The target is a DUF2513 domain-containing protein from Salinibacter ruber.

Target sequence: MERDMELVKEILAQLRDGNYHVEEEIDGHSEEKIIYHLKIMEENDLVDVNLSEVINTRTGKEKEWMVGAVGGLTWKGHEFLDAAEHSSAWQQAKDFVREQGSNVPFAVLQKMMMAYIKQEAGLS

Starting minibinder: QNYENATDEDVEELIEKARQAIKKVKDKEKRYILFTKYVGLKAAFNKAGADLAEIYKDLLELIKAAKQ

The predicted pose of the binder on its target:
Amino acid sequence: MERDMELVKEILAQLRDGNYHVEEEIDGHSEEKIIYHLKIMEENDLVDVNLSEVINTRTGKEKEWMVGAVGGLTWKGHEFLDAAEHSSAWQQAKDFVREQGSNVPFAVLQKMMMAYIKQEAGLS
Amino acid sequence: QNYENATDEDVEELIEKARQAIKKVKDKEKRYILFTKYVGLKAAFNKAGADLAEIYKDLLELIKAAKQ
């Protein structure tokens, strides 16, 4: 499944606002896609969420992820979202992901956005 | 509505209606509590031998609570 950077930002914003059932709050994306993004964001220390693998016992065939306890954003998650809320820095990060044709690591995107923000602050 | 004969499709439709109703709740504590109940009903629906009529009824009550 391909990483959707606008969905990443929306998940971060929802969690910052205290909307911890993000898989139900967000329209326009499947629950499976939202949970996939929660998984990769947790693996990269952006969010504090417990995910559990379960089998749908009604069908007995599908291995599903379910969201358990949610602790919200980590410190890194807050910093990433703060950077992503600078519209020029965020646009640069999105353009870079599009141009690379691959999933750029979250840490690289955060450093890139912070570099743009620092440069703009020095020029003002 | 006669929920005694609720089908899988009836429950699925009501699950989506409940989600939309809860999303409109502005009080964050109430919204969180309602979504927690909602997730429990979805989980019950996904279990073998689910009581569709009871789940349908409970979803209707959840929608009503969301609109209060």

All complexes described here were modeled, so every binding outcome is a prediction rather than a measurement.

## Mutant 1

The edits were Lys23 to Arg and Tyr32 to Ser. The binder's Lys23, in helix 1, contacted target Glu25 and formed a salt bridge with Asp27, while Tyr32, in helix 2, lay against target Tyr20 and His21. The mutant was predicted to bind more weakly and could not be placed reliably. Arginine preserved the charge, making the lost ring the likelier cause.

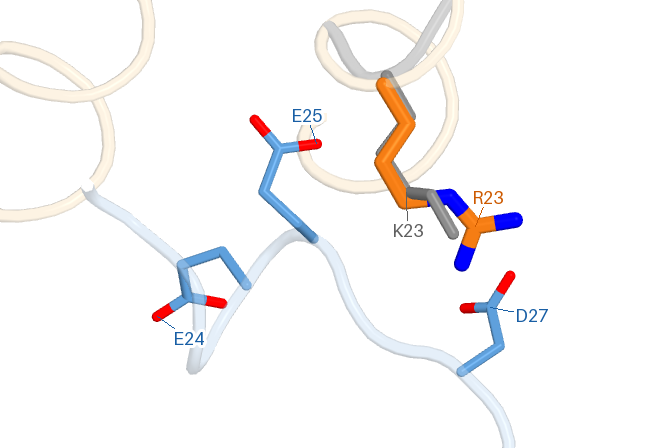
Lys23 to Arg near target Glu24, Glu25 and Asp27, with the old side chain gray, the new one orange and target residues blue. These views use one predicted model apiece and draw its polar contacts as dashes; a bond that most other predictions lack is treated as absent in the text.

## Mutant 2

Phe35 to Ile was paired with Ala48 to Val. Phe35, in helix 2, rested on target His21, Glu24 and Glu25; the backbone of loop residue Ala48 hydrogen-bonded to target Thr57. Predicted binding was worse, with no dependable docking. Either branched side chain may have fitted poorly.

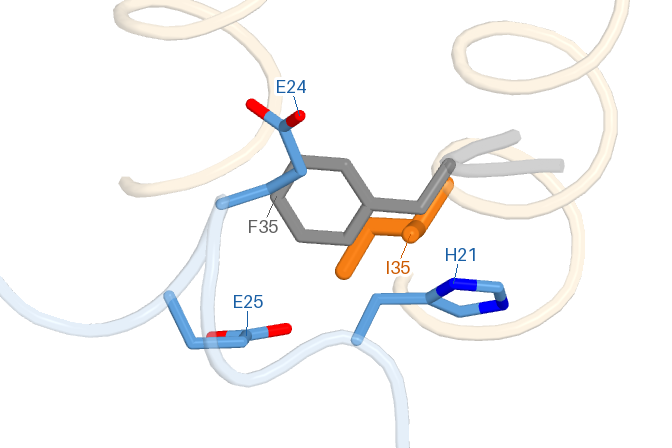
Phe35 to Ile beside target His21, Glu24 and Glu25.

## Mutant 3

Next came Tyr38 to Met and Ala50 to Leu. Tyr38, in helix 2, leaned on target Glu24, and loop residue Ala50 grazed target Arg58. Weaker binding was predicted. The placement was too uncertain to say why.

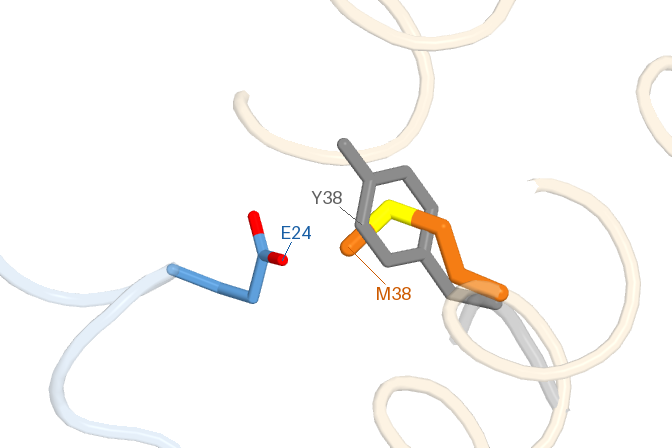
Tyr38 to Met beside target Glu24.

## Mutant 4

Lys23 to Met and Phe35 to Gln changed two binder residues flanking target Glu25. This mutant was predicted to bind worse and found no convincing position. Losing the charge facing target Asp27, the ring over His21, or both could account for that.

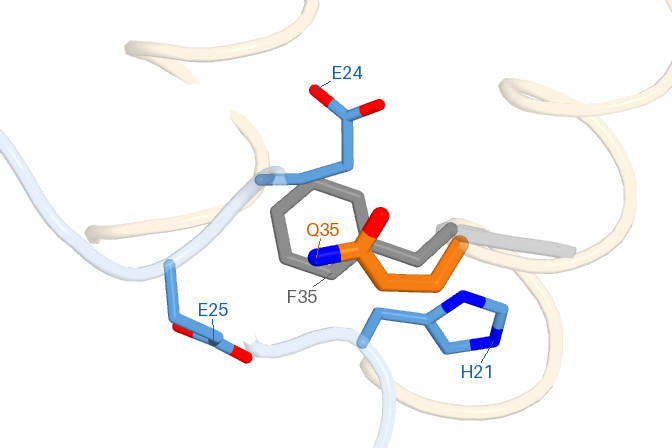
Phe35 to Gln beside target His21, Glu24 and Glu25.

## Mutant 5

The edits were Gln20 to Tyr and Lys42 to Leu. The binder's Gln20, in helix 1, brushed target Asp27, while Lys42, in helix 2, bridged target Glu24 and Glu31. Predicted binding weakened, and the docking was unreliable. Leucine probably suited those two carboxylates poorly.

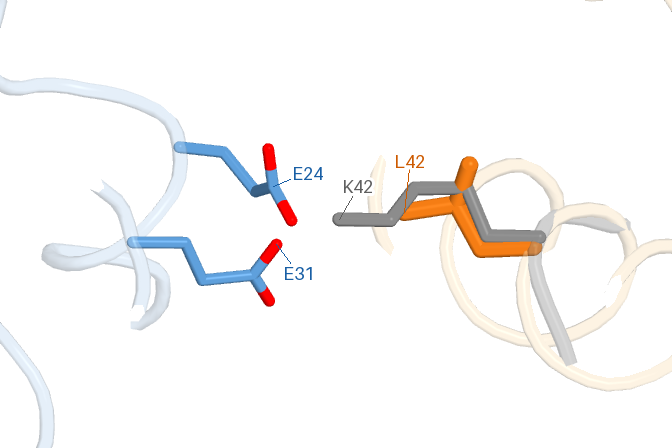
Lys42 to Leu near target Glu24 and Glu31.

## Mutant 6

Val39 to Arg and Lys47 to Tyr both fell in helix 2. Val39 only skimmed target His21, Glu23 and Glu24, as Lys47 did Thr57 and Arg58. The mutant was predicted to bind far more tightly and became the parent sequence.

Arg39 formed a salt bridge with target Glu23, hydrogen-bonded to the Tyr20 backbone and lay against His21 and Val67. Tyr47 covered target Val54, Asn56, Glu64 and Met66, hydrogen-bonding to Glu64. Two nearly idle positions had acquired complementary partners, which probably outweighed a few contacts lost elsewhere.

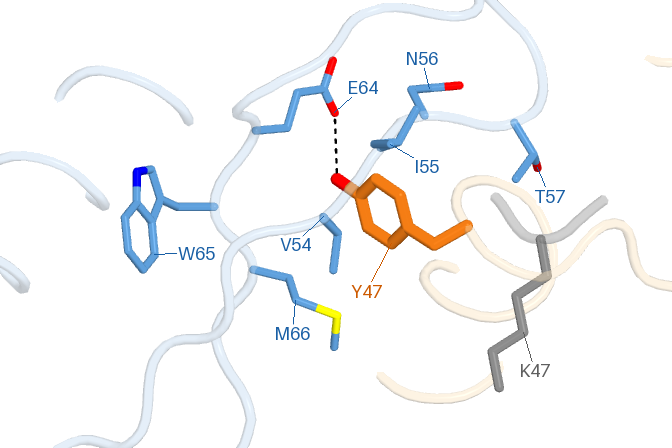
Lys47 to Tyr among target Val54, Asn56, Glu64 and Met66.

## Mutant 7

Asp8 to Glu, in helix 1, accompanied Phe45 to Tyr, in helix 2. Asp8 formed a salt bridge with target Arg58, and Phe45 lay against the same arginine. Much weaker binding was predicted. Both replacements added contacts with Arg58, but the binder's Arg39 lost its bond to target Tyr20, and Tyr47 left target Val54 and Asn56. The local gain may have cost the fit elsewhere.

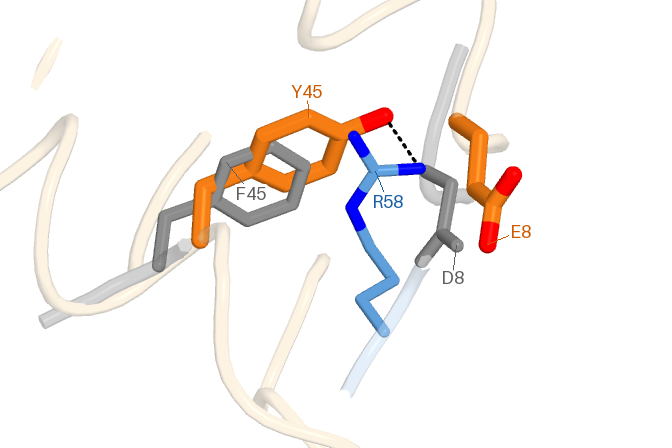
Phe45 to Tyr and Asp8 to Glu around target Arg58.

## Mutant 8

Arg39 to Val was combined with Phe45 to Leu. Arg39 had engaged target Tyr20, His21, Glu23 and Val67, and Phe45 target Arg58. The mutant was predicted to bind far worse, without a credible placement. Valine lacks arginine's reach and charge, a plausible cause.

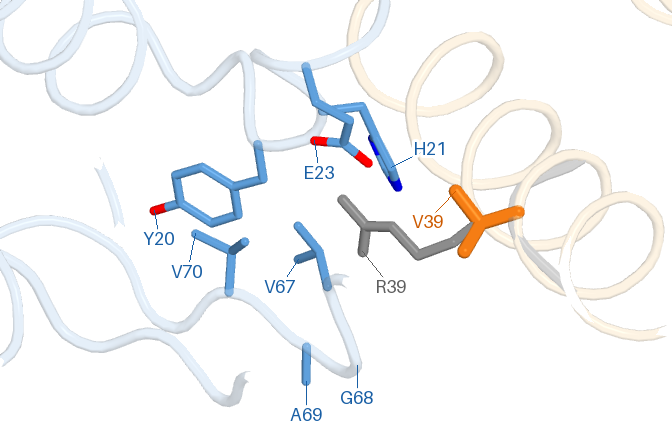
Arg39 to Val near target Tyr20, His21, Glu23 and Val67.

## Mutant 9

Glu12 to Asp shortened a helix 1 residue paired with target Arg58, and Arg39 to Tyr replaced the partner of target Glu23. Predicted binding fell sharply. Asp12 made no lasting contact, while Tyr39 turned to target Met66 and Val67, hydrogen-bonding to the latter's backbone. That apparently could not replace two salt bridges.

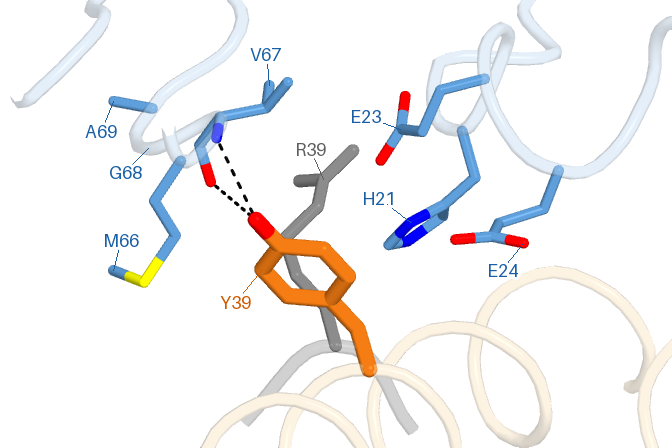
Arg39 to Tyr near target Glu23, Met66 and Val67.

## Mutant 10

The edits were Phe35 to Ile and Tyr38 to Leu. Phe35 covered target His21, Glu24 and Glu25, and Tyr38 now hydrogen-bonded to Glu24. The prediction was for much worse binding. Ile35 kept the same neighbors, but Leu38 scarcely reached Glu24, and the binder's Tyr32, Thr36 and Arg39 each lost a contact. Removing both rings may have unsettled this face of helix 2.

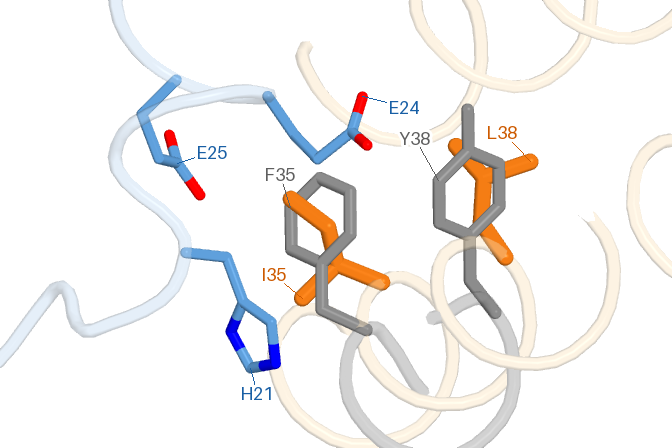
Phe35 to Ile and Tyr38 to Leu beside target His21, Glu24 and Glu25.

## Mutant 11

Tyr38 to Leu and Phe45 to Leu removed the rings lying on target Glu24 and Arg58, respectively. This mutant was predicted to bind better and became the parent sequence.

Leu38 rested on Glu24, and the Leu45 backbone hydrogen-bonded to Arg58. The binder's Lys23 and Asn46 gained hydrogen bonds, but Tyr47 withdrew from its patch, so the contacts did not clearly explain the gain. Tolerance of Leu38 here pointed to Ile35 as the previous mutant's problem.

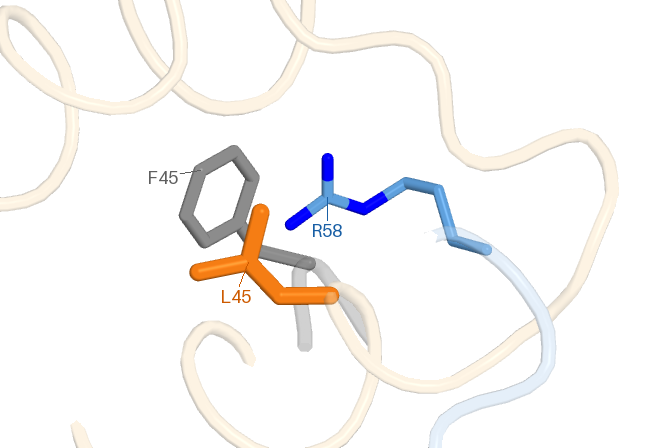
Phe45 to Leu beside target Arg58.

## Mutant 12

Arg31 to Val, in helix 2, came with Tyr47 to His. The binder's Arg31 formed a salt bridge with target Glu25; Tyr47 now only grazed target Thr57 and Arg58. Binding was predicted to be far weaker. Val31 hardly reached Glu25 and His47 remained marginal, making the lost salt bridge the most visible explanation.

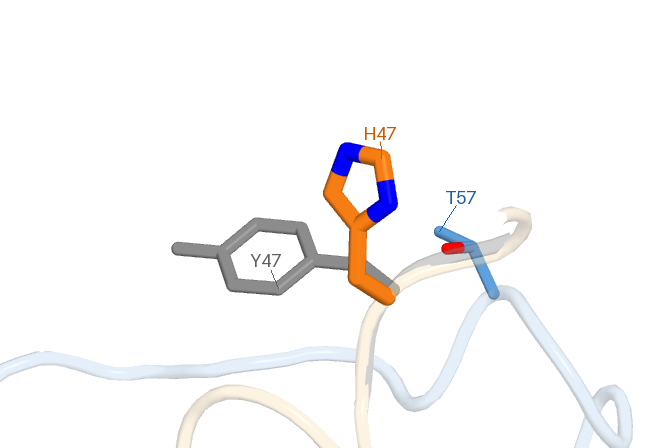
Tyr47 to His near target Thr57.

## Mutant 13

Asp8 to Glu and Arg39 to Val altered the binder's partners for target Arg58 and Glu23, respectively. The mutant was predicted to bind much more weakly and had no trustworthy placement. Both edits had appeared in weaker mutants before, so neither could be singled out.

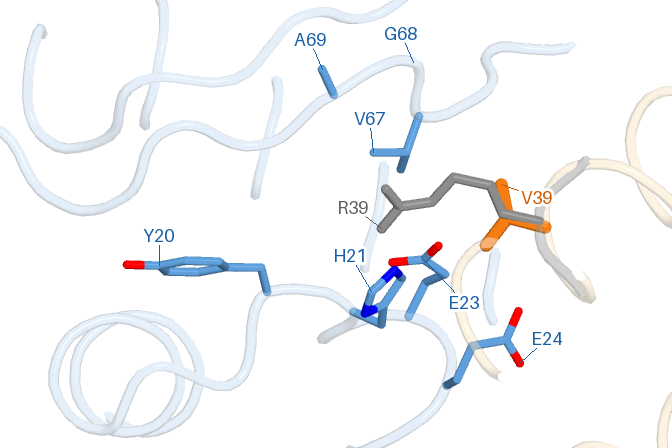
Arg39 to Val near target Tyr20, His21, Glu23 and Val67.

## Mutant 14

Arg31 to Lys and Arg39 to Ile replaced the arginines paired with target Glu25 and Glu23. Far worse binding was predicted. Lys31 kept its salt bridge, whereas Ile39 merely rested on target His21 and Glu24. Losing Arg39's polar contacts was the likelier cause.

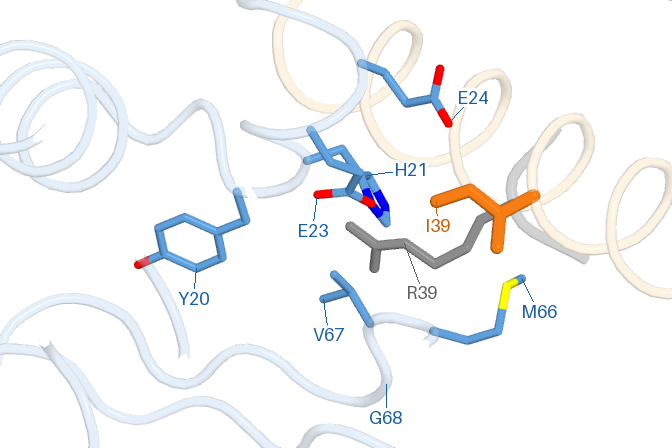
Arg39 to Ile near target His21, Glu23 and Glu24.

## Mutant 15

The edits were Lys23 to Asn and Phe35 to Glu. Lys23 held target Asp27 and the Glu25 backbone, and Phe35 covered target His21, Glu24 and Glu25. Predicted binding was much weaker, with no settled docking. Removing a positive charge and adding a negative one probably clashed with this acidic stretch.

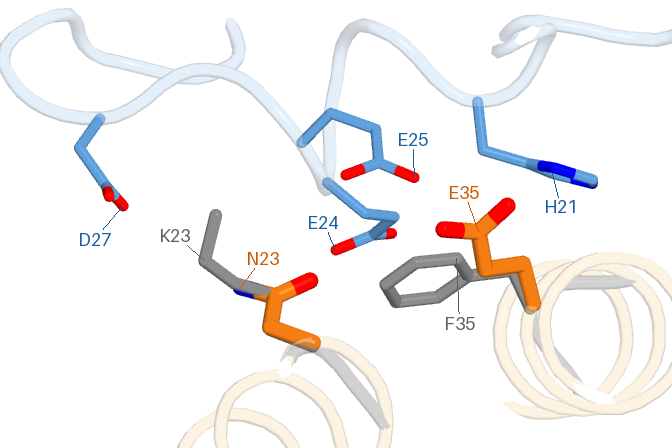
Phe35 to Glu and Lys23 to Asn near target His21, Glu24, Glu25 and Asp27.

## Mutant 16

Asn46 to Tyr and Ala48 to Tyr sat where helix 2 runs into a loop. Asn46 hydrogen-bonded to target Asn56, and both residues' backbones bonded to target Thr57. The mutant was predicted to bind more tightly and became the parent sequence.

Tyr46 kept the backbone bonds, while Tyr48 traded Thr57 for target Met66. Between them, Tyr47 returned to target Val54, Asn56 and Glu64 and also touched Ile55. Fuller aromatic coverage of these strands probably helped.

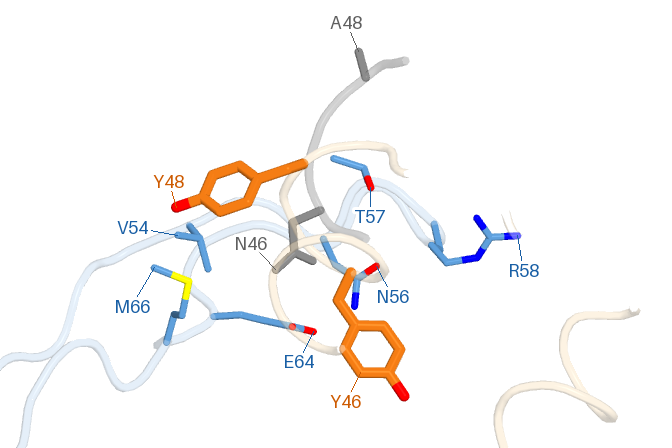
Asn46 to Tyr and Ala48 to Tyr near target Val54, Asn56, Thr57 and Met66.

## Mutant 17

Ala43 to Gly, in helix 2, joined Tyr47 to Arg. Ala43 brushed target Met66, while Tyr47 spanned target Val54 to Asn56, Glu64 and Met66. Worse binding was predicted. Arg47 found no steady partner; the binder's Tyr46 moved onto the vacated patch but lost its bonds to target Thr57. The patch seemed to prefer a ring, though glycine may also have loosened the helix.

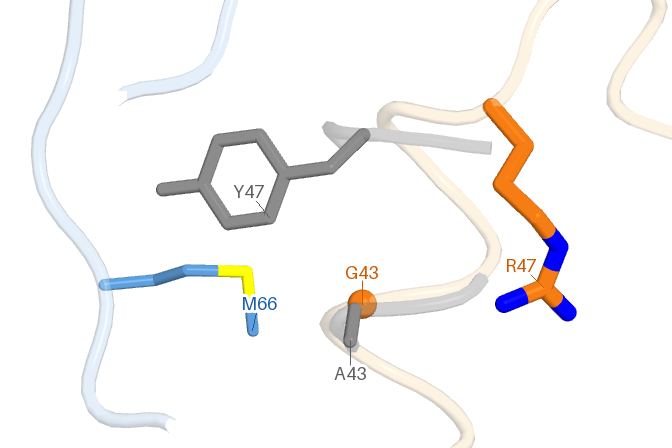
Tyr47 to Arg and Ala43 to Gly near target Met66.

## Mutant 18

Arg39 to Trp and Tyr47 to Trp replaced the binder residues bonded to target Glu23 and Glu64. This mutant was predicted to bind far more weakly. Trp39 made only a hydrogen bond to the target's Val67 backbone, and Trp47 retained just Val54 and Met66. Bulk apparently could not substitute for matched polar groups.

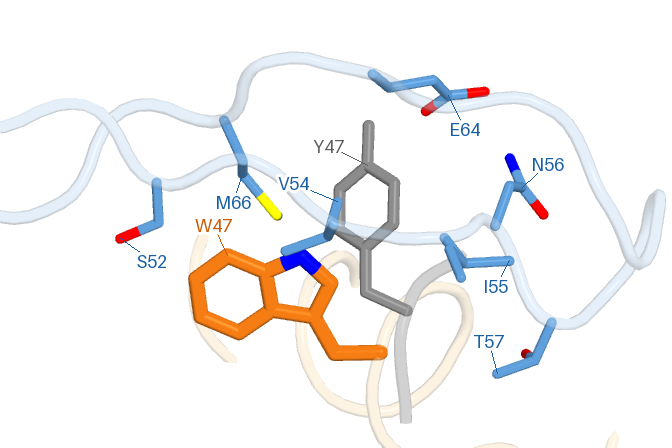
Tyr47 to Trp among target Val54, Glu64 and Met66.

## What the target wants

The best design was mutant 16, predicted to bind far better than the start. It carried Leu38, Arg39, Leu45, Tyr46, Tyr47 and Tyr48 in a confidently modeled interface.

Final sequence: QNYENATDEDVEELIEKARQAIKKVKDKEKRYILFTKLRGLKAALYYYGADLAEIYKDLLELIKAAKQ

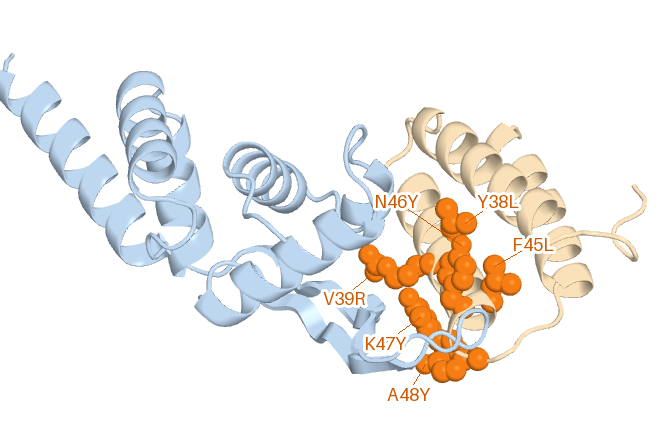
The final complex, with the target pale blue, the binder pale orange and changed side chains as orange spheres.

Edits always came in pairs, so individual preferences remain inferences. The predictions favored positive side chains facing the target's acidic surface: binder Arg39 for Glu23, Arg31 for Glu25, Lys23 for Asp27, and Lys42 for Glu24 and Glu31. They also favored binder Tyr32 and Phe35 over target His21, and tyrosines at binder positions 46 to 48, with Tyr47 covering target Val54 and Met66 while bonding to Glu64. Leucine sufficed at binder positions 38 and 45, and Asp8 supplied a partner for target Arg58.

The predictions disfavored neutralizing those positive charges, especially Arg39, replacing Phe35, or exchanging Tyr47 for histidine, arginine or tryptophan. Extra contacts with target Arg58 did not pay when the binder's hold loosened elsewhere.